Nanobody substitutions against a Pokkaliibacter DUF6916 protein

A proline, set in a loop between a leucine and an aspartate, marked this site on a DUF6916 family protein from Pokkaliibacter. The binder was a 126-residue nanobody. All structures and effects on binding described here came from computation, and none was measured.

Target sequence: MTIPVDLSIVSHEDFHKVLGNTFVVENTGIECTLTSVSARKPHPDLPRTPFSLTFTSNSKAILPQGTYHLINPDLPDLSIFIVPIKEEQTGIVYQAVFN

Starting nanobody: QVQLVESGGGLVQAGDSLRLSCAASGRTFRLFAMGWFRQALGKEREFVAVIDPDGGTTYYTDSVKGRFTISRDNAKNTVYLQMNSLKPEDTAVYYCARLRGRSSGPDGFLSSVGYWGQGTQVTVSS

Backbone model:
């Protein structure tokens, strides 16, 4: 069984490379698209520029907030805490925040 | 898609050294653990060495500890295997691999491989 990569090594720039790509939410039957990457201003006192992601699913089924393994071939398997924030006509928008 | 291309294999004598290289395609190489695996004729593919994304932690199968060294250059998207004091039992096809994540279980690193290279033959004569 694989162990997800430590999230401390990823940055908003890594996610920009896969903007618009599909992620499988492991063990849920749900797929989502990375629909935005929003970075705050860089600050020299922070170890990493804070950023947020939105993932938009193609299912009206709502995943409860929690940590999920998100799978995309251009990134290592990642364990990401996501929160449903909005219903859309065909799916749900989830947010992940990285400080 | 991801491509992994090994080089540096060949025919050598017992006691010799070889250095294998693996060039990886892709924009996110620095985020992945990388490994070397080998498969001798008639045997299952086995883990040889793994290196974490930042190069800070390495893992080796027991039979190569002290003789083989895995390293990486993230600026060049390349992983290396320095093989010293080669023995006839090191004869195998050596495969570069990109791992989906790190493994900490008894299943080992083989089950965490996402992509394989084509392989390079290493033959060690006695």
């Amino acid at each position: 069984m694989t162990i997800p990569v430590d999230l401390s090594i990823v940055s908003h720039e890594d996610f920009h490379k896969v903007l618009g790509n599909t992620f499988v939410v492991e063990n849920t039957g749900i797929e989502c698209t990375l629909t935005s990457v929003s970075a705050r201003k860089p600050h020299p006192d922070l170890p990493r520029t804070p950023f947020s992601l939105t993932f938009t699913s193609n299912s009206k089924a709502i995943l409860p907030q929690g940590t999920y393994h998100l799978i995309n071939p251009d990134l290592p398997d990642l364990s990401i805490f996501i929160v449903p924030i909005k219903e859309e006509q065909t799916g749900i928008v989830y947010q992940a925040v990285f400080n | 898609q991801v491509q992994l291309v090994e080089s540096g294999g060949g025919l050598v004598q017992a006691g010799d050294s070889l250095r294998l290289s693996c060039a990886a395609s892709g924009r996110t190489f620095r985020l992945f653990a990388m490994g070397w695996f080998r498969q001798a004729l008639g045997k299952e593919r086995e883990f040889v060495a793994v290196i974490d994304p930042d190069g800070g932690t390495t893992y080796y199968t027991d039979s190569v500890k002290g003789r083989f060294t895995i390293s990486r250059d993230n600026a060049k998207n390349t992983v290396y295997l320095q093989m010293n004091s080669l023995k006839p039992e090191d004869t195998a096809v050596y495969y570069c691999a990109r791992l989906r994540g790190r493994s900490s279980g008894p299943d080992g690193f083989l089950s965490s491989v996402g992509y394989w290279g084509q392989g390079t033959q290493v033959t060690v004569s006695s």

Numbering runs sequentially along each chain and follows no antibody scheme. In the starting model, the nanobody's Leu31 and Phe32 in CDR1 lay against that proline, the target's Pro76. Nearby, the binder's Arg30 formed a salt bridge with the target's Asp14, while CDR3 reached the target's Pro73, Asp77 and N-terminal segment. Every substitution was made in the nanobody, on the best design so far.

Trial 1. L31Y/R100N/G101T gave much lower predicted affinity and was dropped. In the starting design, Leu31 had rested on the target's Ile9, Val10, Asp14 and Pro76. In CDR3, Arg100 had paired with the target's Asp77, and Gly101 had grazed its Ile3. The variant could not be placed reliably. Crowding by tyrosine and loss of the charge pair were both plausible causes, but could not be separated.

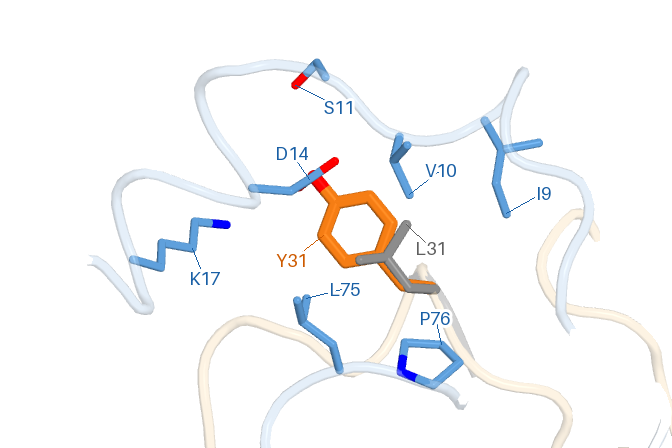
L31Y, laid onto the earlier design's pose, with the old side chain in gray, the new one in orange, and target residues including Ile9, Asp14 and Pro76 in blue. In every panel, a dashed line is a polar contact in that particular model; some don't hold up in repeat predictions, and the text doesn't count them.

Trial 2. With Y59H, in CDR2, predicted affinity was essentially unchanged, and the starting design was retained. Tyr59 had made no consistent contact, whereas histidine lay against the target's Met1. The binder's Ala33 and Val50 met the target's Ile3, and its Arg102 gained a salt bridge to Glu26. However, Arg102 and Ser104 lost their contacts with Ile3, so gains and losses may have cancelled.

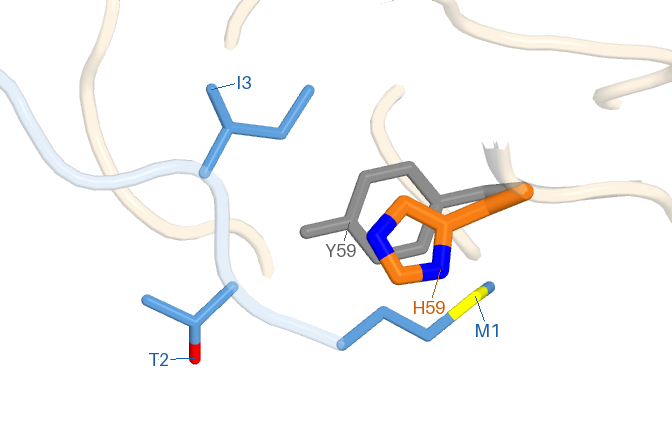
Y59H beside the target's Met1, Thr2 and Ile3.

Trial 3. D54V/Y59H/S103D raised predicted affinity and became the best design so far. The pose shifted. In CDR2, Val54 brushed the target's Ile9, where aspartate had made no lasting contact, and His59 touched Met1 and hydrogen-bonded to the backbone of Thr2. In CDR3, Ser103 had skimmed the target's Met1 and Ile3, while Asp103 settled against Thr2. The binder's Phe47 and Asp52 also met Met1 and Ile3, respectively. As in trial 2, Arg102 reached the target's Glu26, and both it and Ser104 let go of Ile3. Y59H alone had been neutral, so the gain appeared to need at least one of the other substitutions.

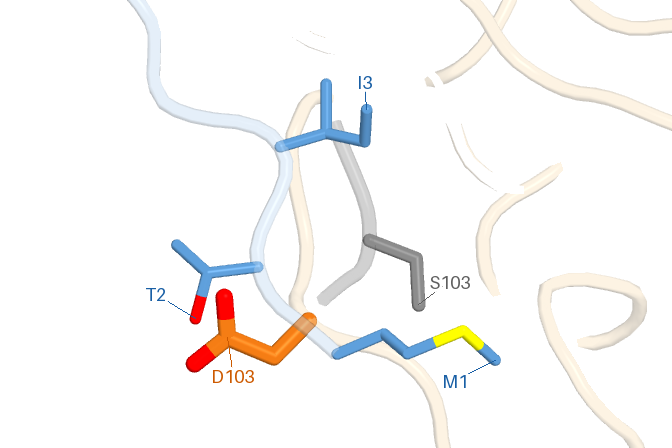
S103D next to Met1, Thr2 and Ile3 of the target.

Trial 4. Predicted affinity was far lower with R27D/F32N/D103K, which was discarded. In CDR1, Arg27 had lightly touched the target's Lys17, and Phe32 had covered Leu75 and Pro76. Asp103 had rested on the target's Thr2. No dependable model of the complex emerged. A small amide is a poor replacement for a ring on a nonpolar surface, but either charge reversal could also have contributed.

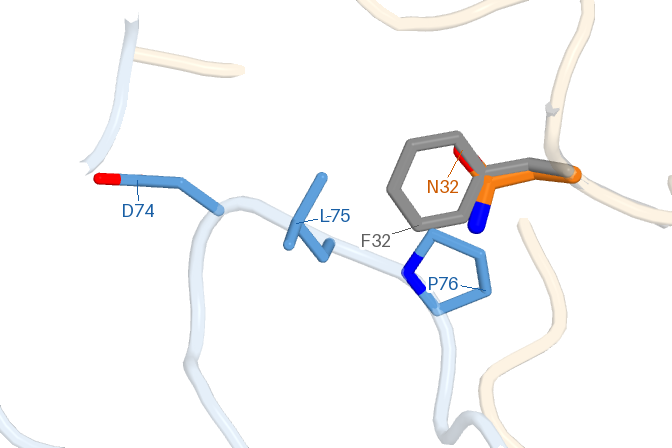
F32N with the target's Asp74, Leu75 and Pro76.

Trial 5. R27Y alone gave higher predicted affinity and was carried forward. Arg27 had made only a glancing contact with the target's Lys17, and tyrosine had no persistent partner on the target. Removing a positive charge near a lysine may have helped, but the contacts did not explain the gain.

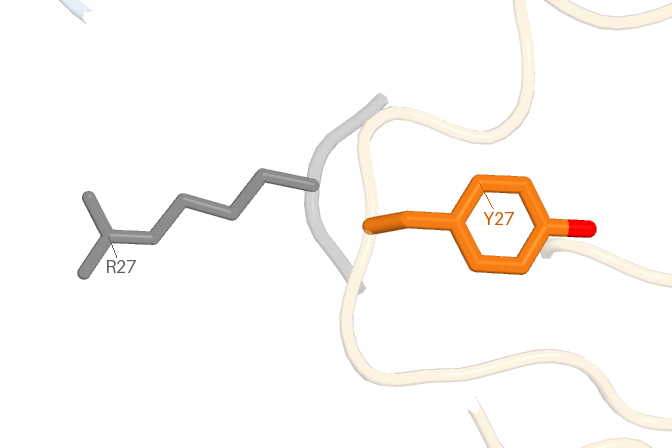
R27Y, with the old binder laid onto the new pose and no target residue near enough to draw.

Trial 6. F32P/T57A/R98K lowered predicted affinity sharply and was not kept. Phe32 had lain over the target's Leu75 and Pro76, Thr57 in CDR2 had brushed Thr2 and Ile3, and Arg98 in CDR3 had hydrogen-bonded to the backbone of Pro73. The variant's placement was too uncertain to assign contacts. Proline removes the aromatic ring and restricts the backbone, which made it a suspect, though its effect was not isolated.

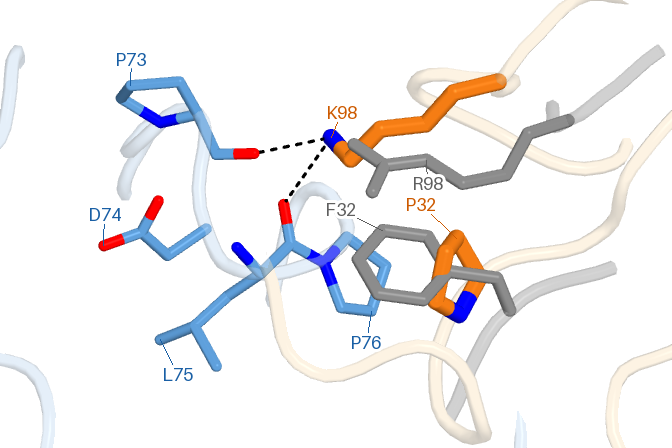
F32P and R98K along the target's Pro73, Asp74, Leu75 and Pro76.

Trial 7. L31G left predicted affinity far below that of the best design so far. Leu31 had spanned the target's helical residues Ile9 and Asp14 and the loop residue Pro76. With glycine, no reliable binding arrangement was found. Glycine offers no side chain and makes a loop more flexible, so the result suggested that the interface depended on filling this space.

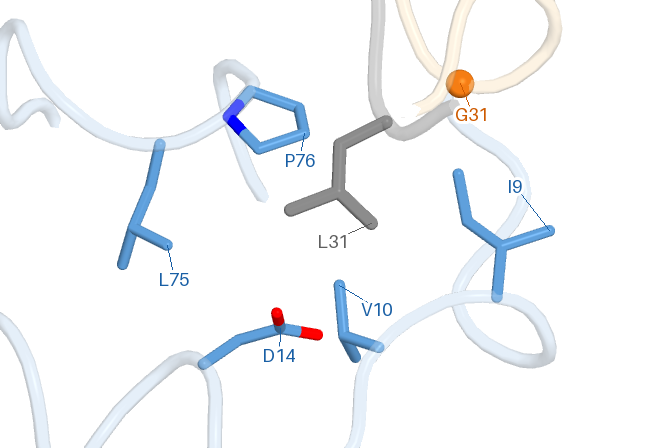
L31G among the target's Ile9, Val10, Asp14, Leu75 and Pro76.

Trial 8. L31H also gave much lower predicted affinity and was set aside. Histidine kept leucine's contacts with the target's Ile9, Asp14 and Pro76, reached Val10, and hydrogen-bonded to Asp14. Elsewhere, the binder's Arg102 gained hydrogen bonds to the target's Ile3 and His69, but Arg100 lost its backbone bond to Asp77 and Asp103 left Thr2. The new bonds probably did not repay the cost of placing a polar ring among mostly nonpolar neighbors.

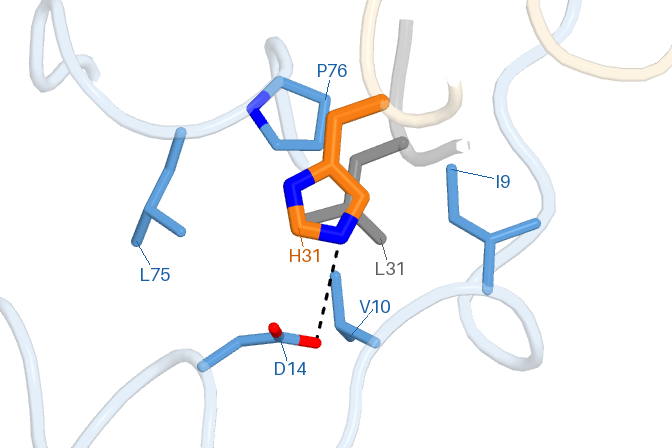
L31H with Ile9, Val10, Asp14 and Pro76 of the target.

Trial 9. Predicted affinity was lower with R100Y, so arginine stayed. Arg100 had held the target's Asp77 through both a backbone hydrogen bond and a salt bridge. Tyrosine kept the backbone bond and leaned against Asp77, but had no positive charge to pair with it. The lost salt bridge was the likeliest cause.

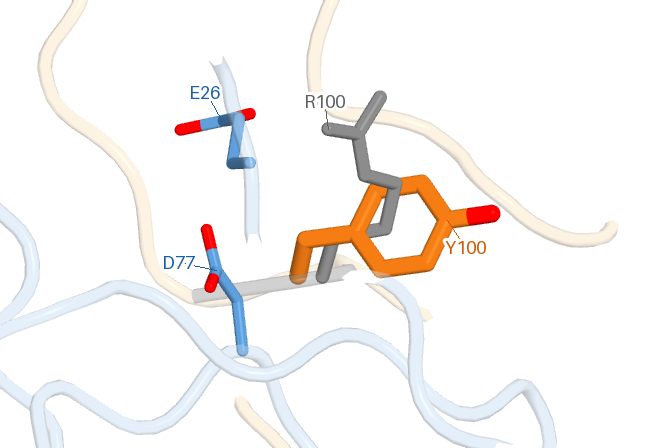
R100Y near the target's Glu26 and Asp77.

Trial 10. L31N brought a large fall in predicted affinity and was rejected. Leucine had fitted against the target's Ile9, Asp14 and Pro76, whereas the asparagine variant had no trustworthy pose. Asparagine is similarly branched but polar. Together with the glycine and histidine results, this suggested that the position needed hydrophobic character as well as bulk.

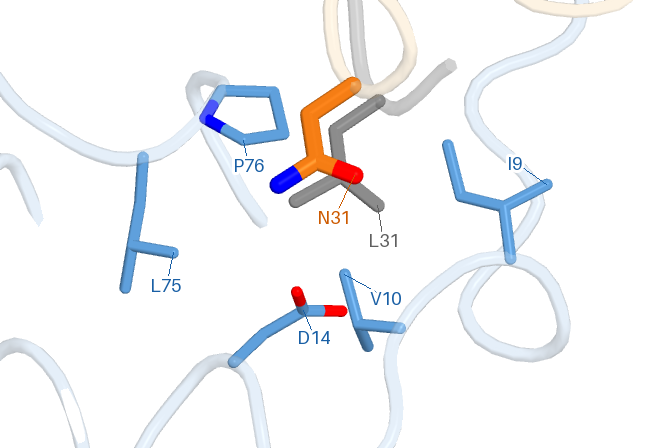
L31N facing the target's Ile9, Val10, Asp14 and Pro76.

Trial 11. With G114N, near the end of CDR3, predicted affinity was higher, and this became the best design so far. Neither glycine nor asparagine made a sustained contact with the target, so the interface offered no explanation. An indirect effect on the shape of the loop was possible.

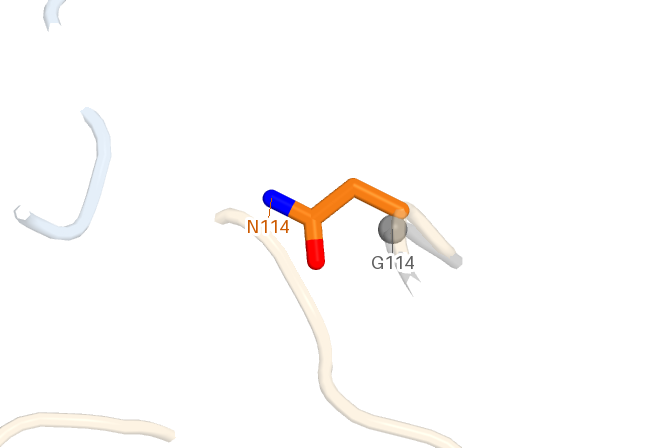
G114N, with no target residue close enough to be drawn.

Trial 12. I51Y/D52N/V54Q, all in CDR2, gave far lower predicted affinity and went no further. Tyr51 lost isoleucine's faint contact with the target's Ile3, while Asn52 stayed against Ile3 as aspartate had. Gln54 lay on the target's Asp6, whereas valine had grazed Ile9. The binder's Ala33 gained Ile3, but Pro53 left Val5 and Asp103 left Thr2. The loop may have fitted the target's N-terminal segment less well, though no single substitution could be blamed.

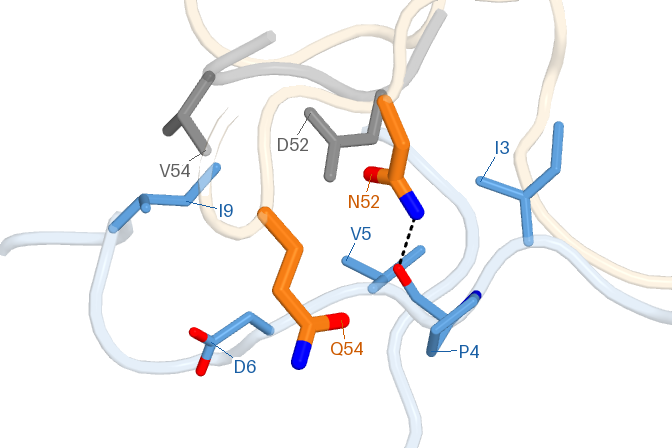
D52N and V54Q beside the target's Ile3, Pro4, Val5, Asp6 and Ile9.

Trial 13. G101Q sent predicted affinity much lower, and glycine was retained. Gly101 had only skimmed the target's Ile3 and Val5, while glutamine extended to Pro76. The binder's Ala33 gained a contact with Ile3, but Asp52 lost Ile3, Pro53 lost Val5, and Arg102 no longer rested against Asp77. A side chain here may have wedged neighboring loops away, or prevented a backbone shape that glycine allowed.

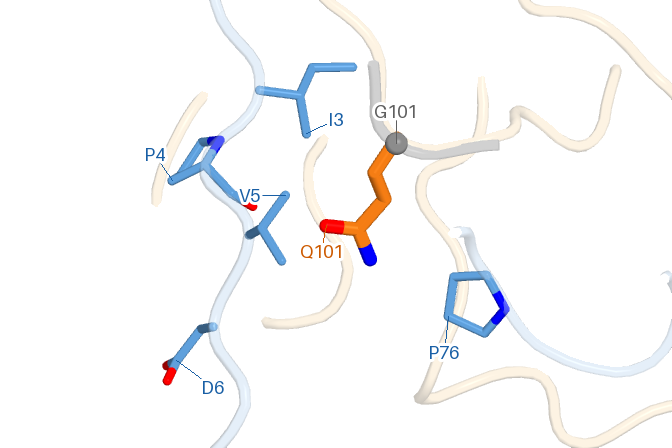
G101Q with the target's Ile3, Val5 and Pro76.

Trial 14. For L31T/F32H/P53A, predicted affinity was far lower, and none of these was adopted. Leu31 and Phe32 had shared the target's Pro76 and reached Ile9, Asp14 and Leu75 between them, while Pro53 in CDR2 had lain on Val5 and Ile9. The variant could not be positioned with confidence. Each replacement was smaller or more polar, consistent with lost hydrophobic packing, but their separate effects were unknown.

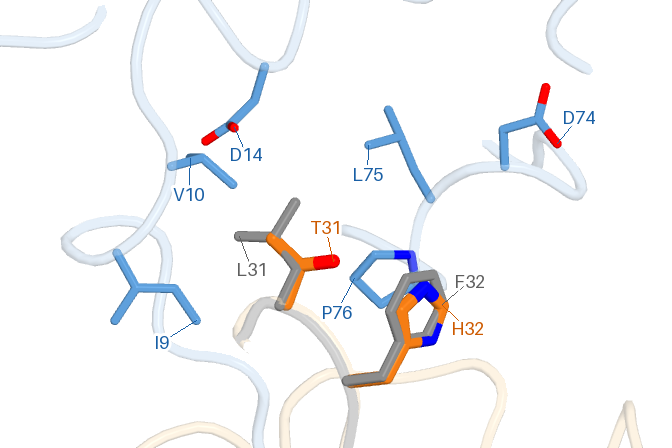
L31T and F32H, laid onto the earlier design's pose, near the target's Ile9, Asp14, Leu75 and Pro76.

Trial 15. F32I gave much lower predicted affinity and was dropped. Isoleucine touched the target's Leu75 and Pro76, just as phenylalanine had. CDR1 rearranged its other contacts, however: Tyr27 and Thr28 engaged the target's Asp74, and Thr28 lost its hydrogen bond to Lys17. The binder's Pro53 also left Val5. Being hydrophobic was apparently not enough, and the ring's size or flat shape may have mattered.

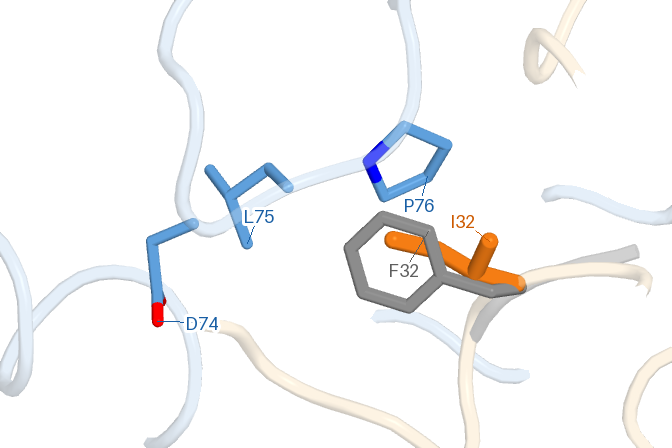
F32I against Asp74, Leu75 and Pro76 of the target.

Trial 16. Predicted affinity was much lower for D52S/R98K/R100Y, and the best design so far stood. Ser52 only brushed the target's Ile3 and Pro4, where aspartate had sat against Ile3. Lys98 preserved arginine's hydrogen bond to the Pro73 backbone. Tyr100 touched Pro73 and kept the backbone bond to Asp77, but lost the salt bridge. The binder's Arg102 gained a backbone bond to Ile3, while Pro53 and Asp103 left Val5 and Thr2. R100Y alone had cost less on an earlier design, suggesting that the other substitutions added to the loss.

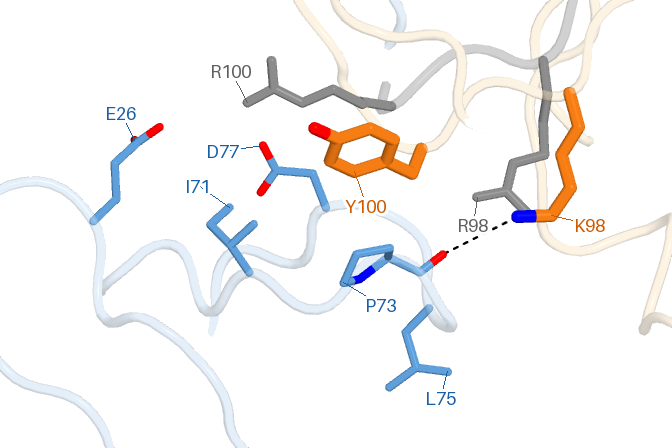
R100Y and R98K near the target's Glu26, Ile71, Pro73, Leu75 and Asp77.

Trial 17. R102N, in CDR3, lowered predicted affinity greatly and was not kept. Arg102 had formed salt bridges with the target's Glu26 and Asp77 and lain against His69. Asparagine instead hydrogen-bonded to the backbone of Ile3 and touched Ile3 and Val5. The binder's His59 gained Ile3, and Asp103 lost Thr2. These new contacts apparently could not replace a long, positive side chain between acidic partners.

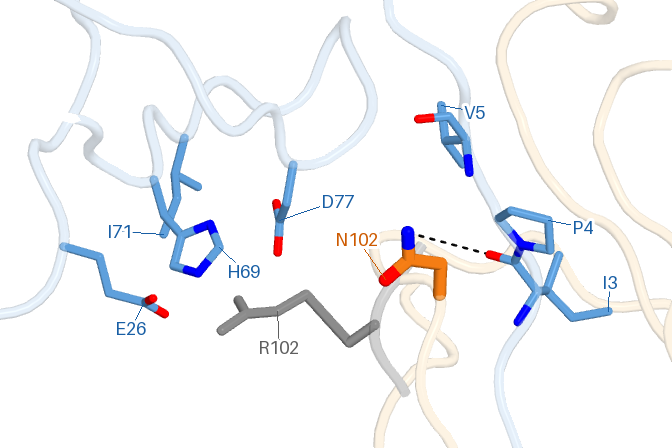
R102N with the target's Ile3, Val5, Glu26, His69 and Asp77.

The best design overall came from trial 11 and carried R27Y/D54V/Y59H/S103D/G114N. Its predicted affinity was far higher than that of the starting nanobody, and its interface was modelled with confidence.

Final nanobody: QVQLVESGGGLVQAGDSLRLSCAASGYTFRLFAMGWFRQALGKEREFVAVIDPVGGTTHYTDSVKGRFTISRDNAKNTVYLQMNSLKPEDTAVYYCARLRGRDSGPDGFLSSVNYWGQGTQVTVSS

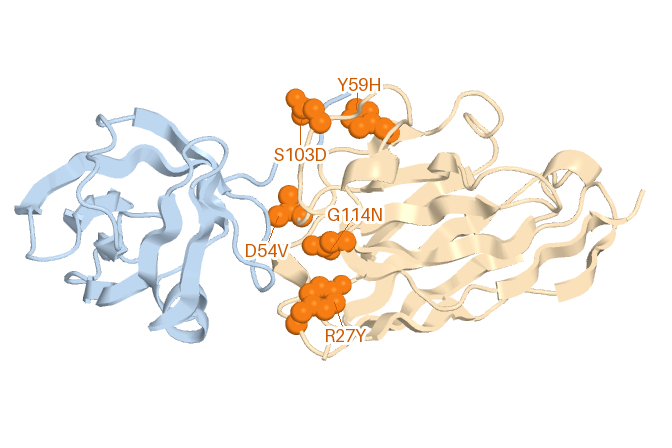
The whole final complex, with the target in pale blue, the binder in pale orange, and side chains that differ from the start as orange spheres.

The predictions favored a binder that covered the target's nonpolar patch and supplied positive charge to the acidic residues beside it. On the patch, they favored an aliphatic Leu31 against the target's Ile9 and Pro76, and an aromatic Phe32 over Leu75 and Pro76. For the charges, they favored Arg100 at the target's Asp77 and Arg102 between Glu26 and Asp77, with Gly101 left free of a side chain. The binder's Arg30 at Asp14 and Arg98 at the Pro73 backbone were also retained, though neither was tested alone.

The target's N-terminal segment, from Met1 to Val5, was covered in the final model by the binder's Phe47, Val50, Asp52, Pro53, His59, Asp103, Ser104 and Phe109, through packing and hydrogen bonds to its backbone. The predictions also favored Tyr27 and Asn114, for reasons the contacts did not reveal. They weighed against glycine or polar residues at binder position 31, isoleucine in place of the ring at 32, glutamine at 101, and loss of the positive charge at 100 or 102, even when the replacement made new contacts.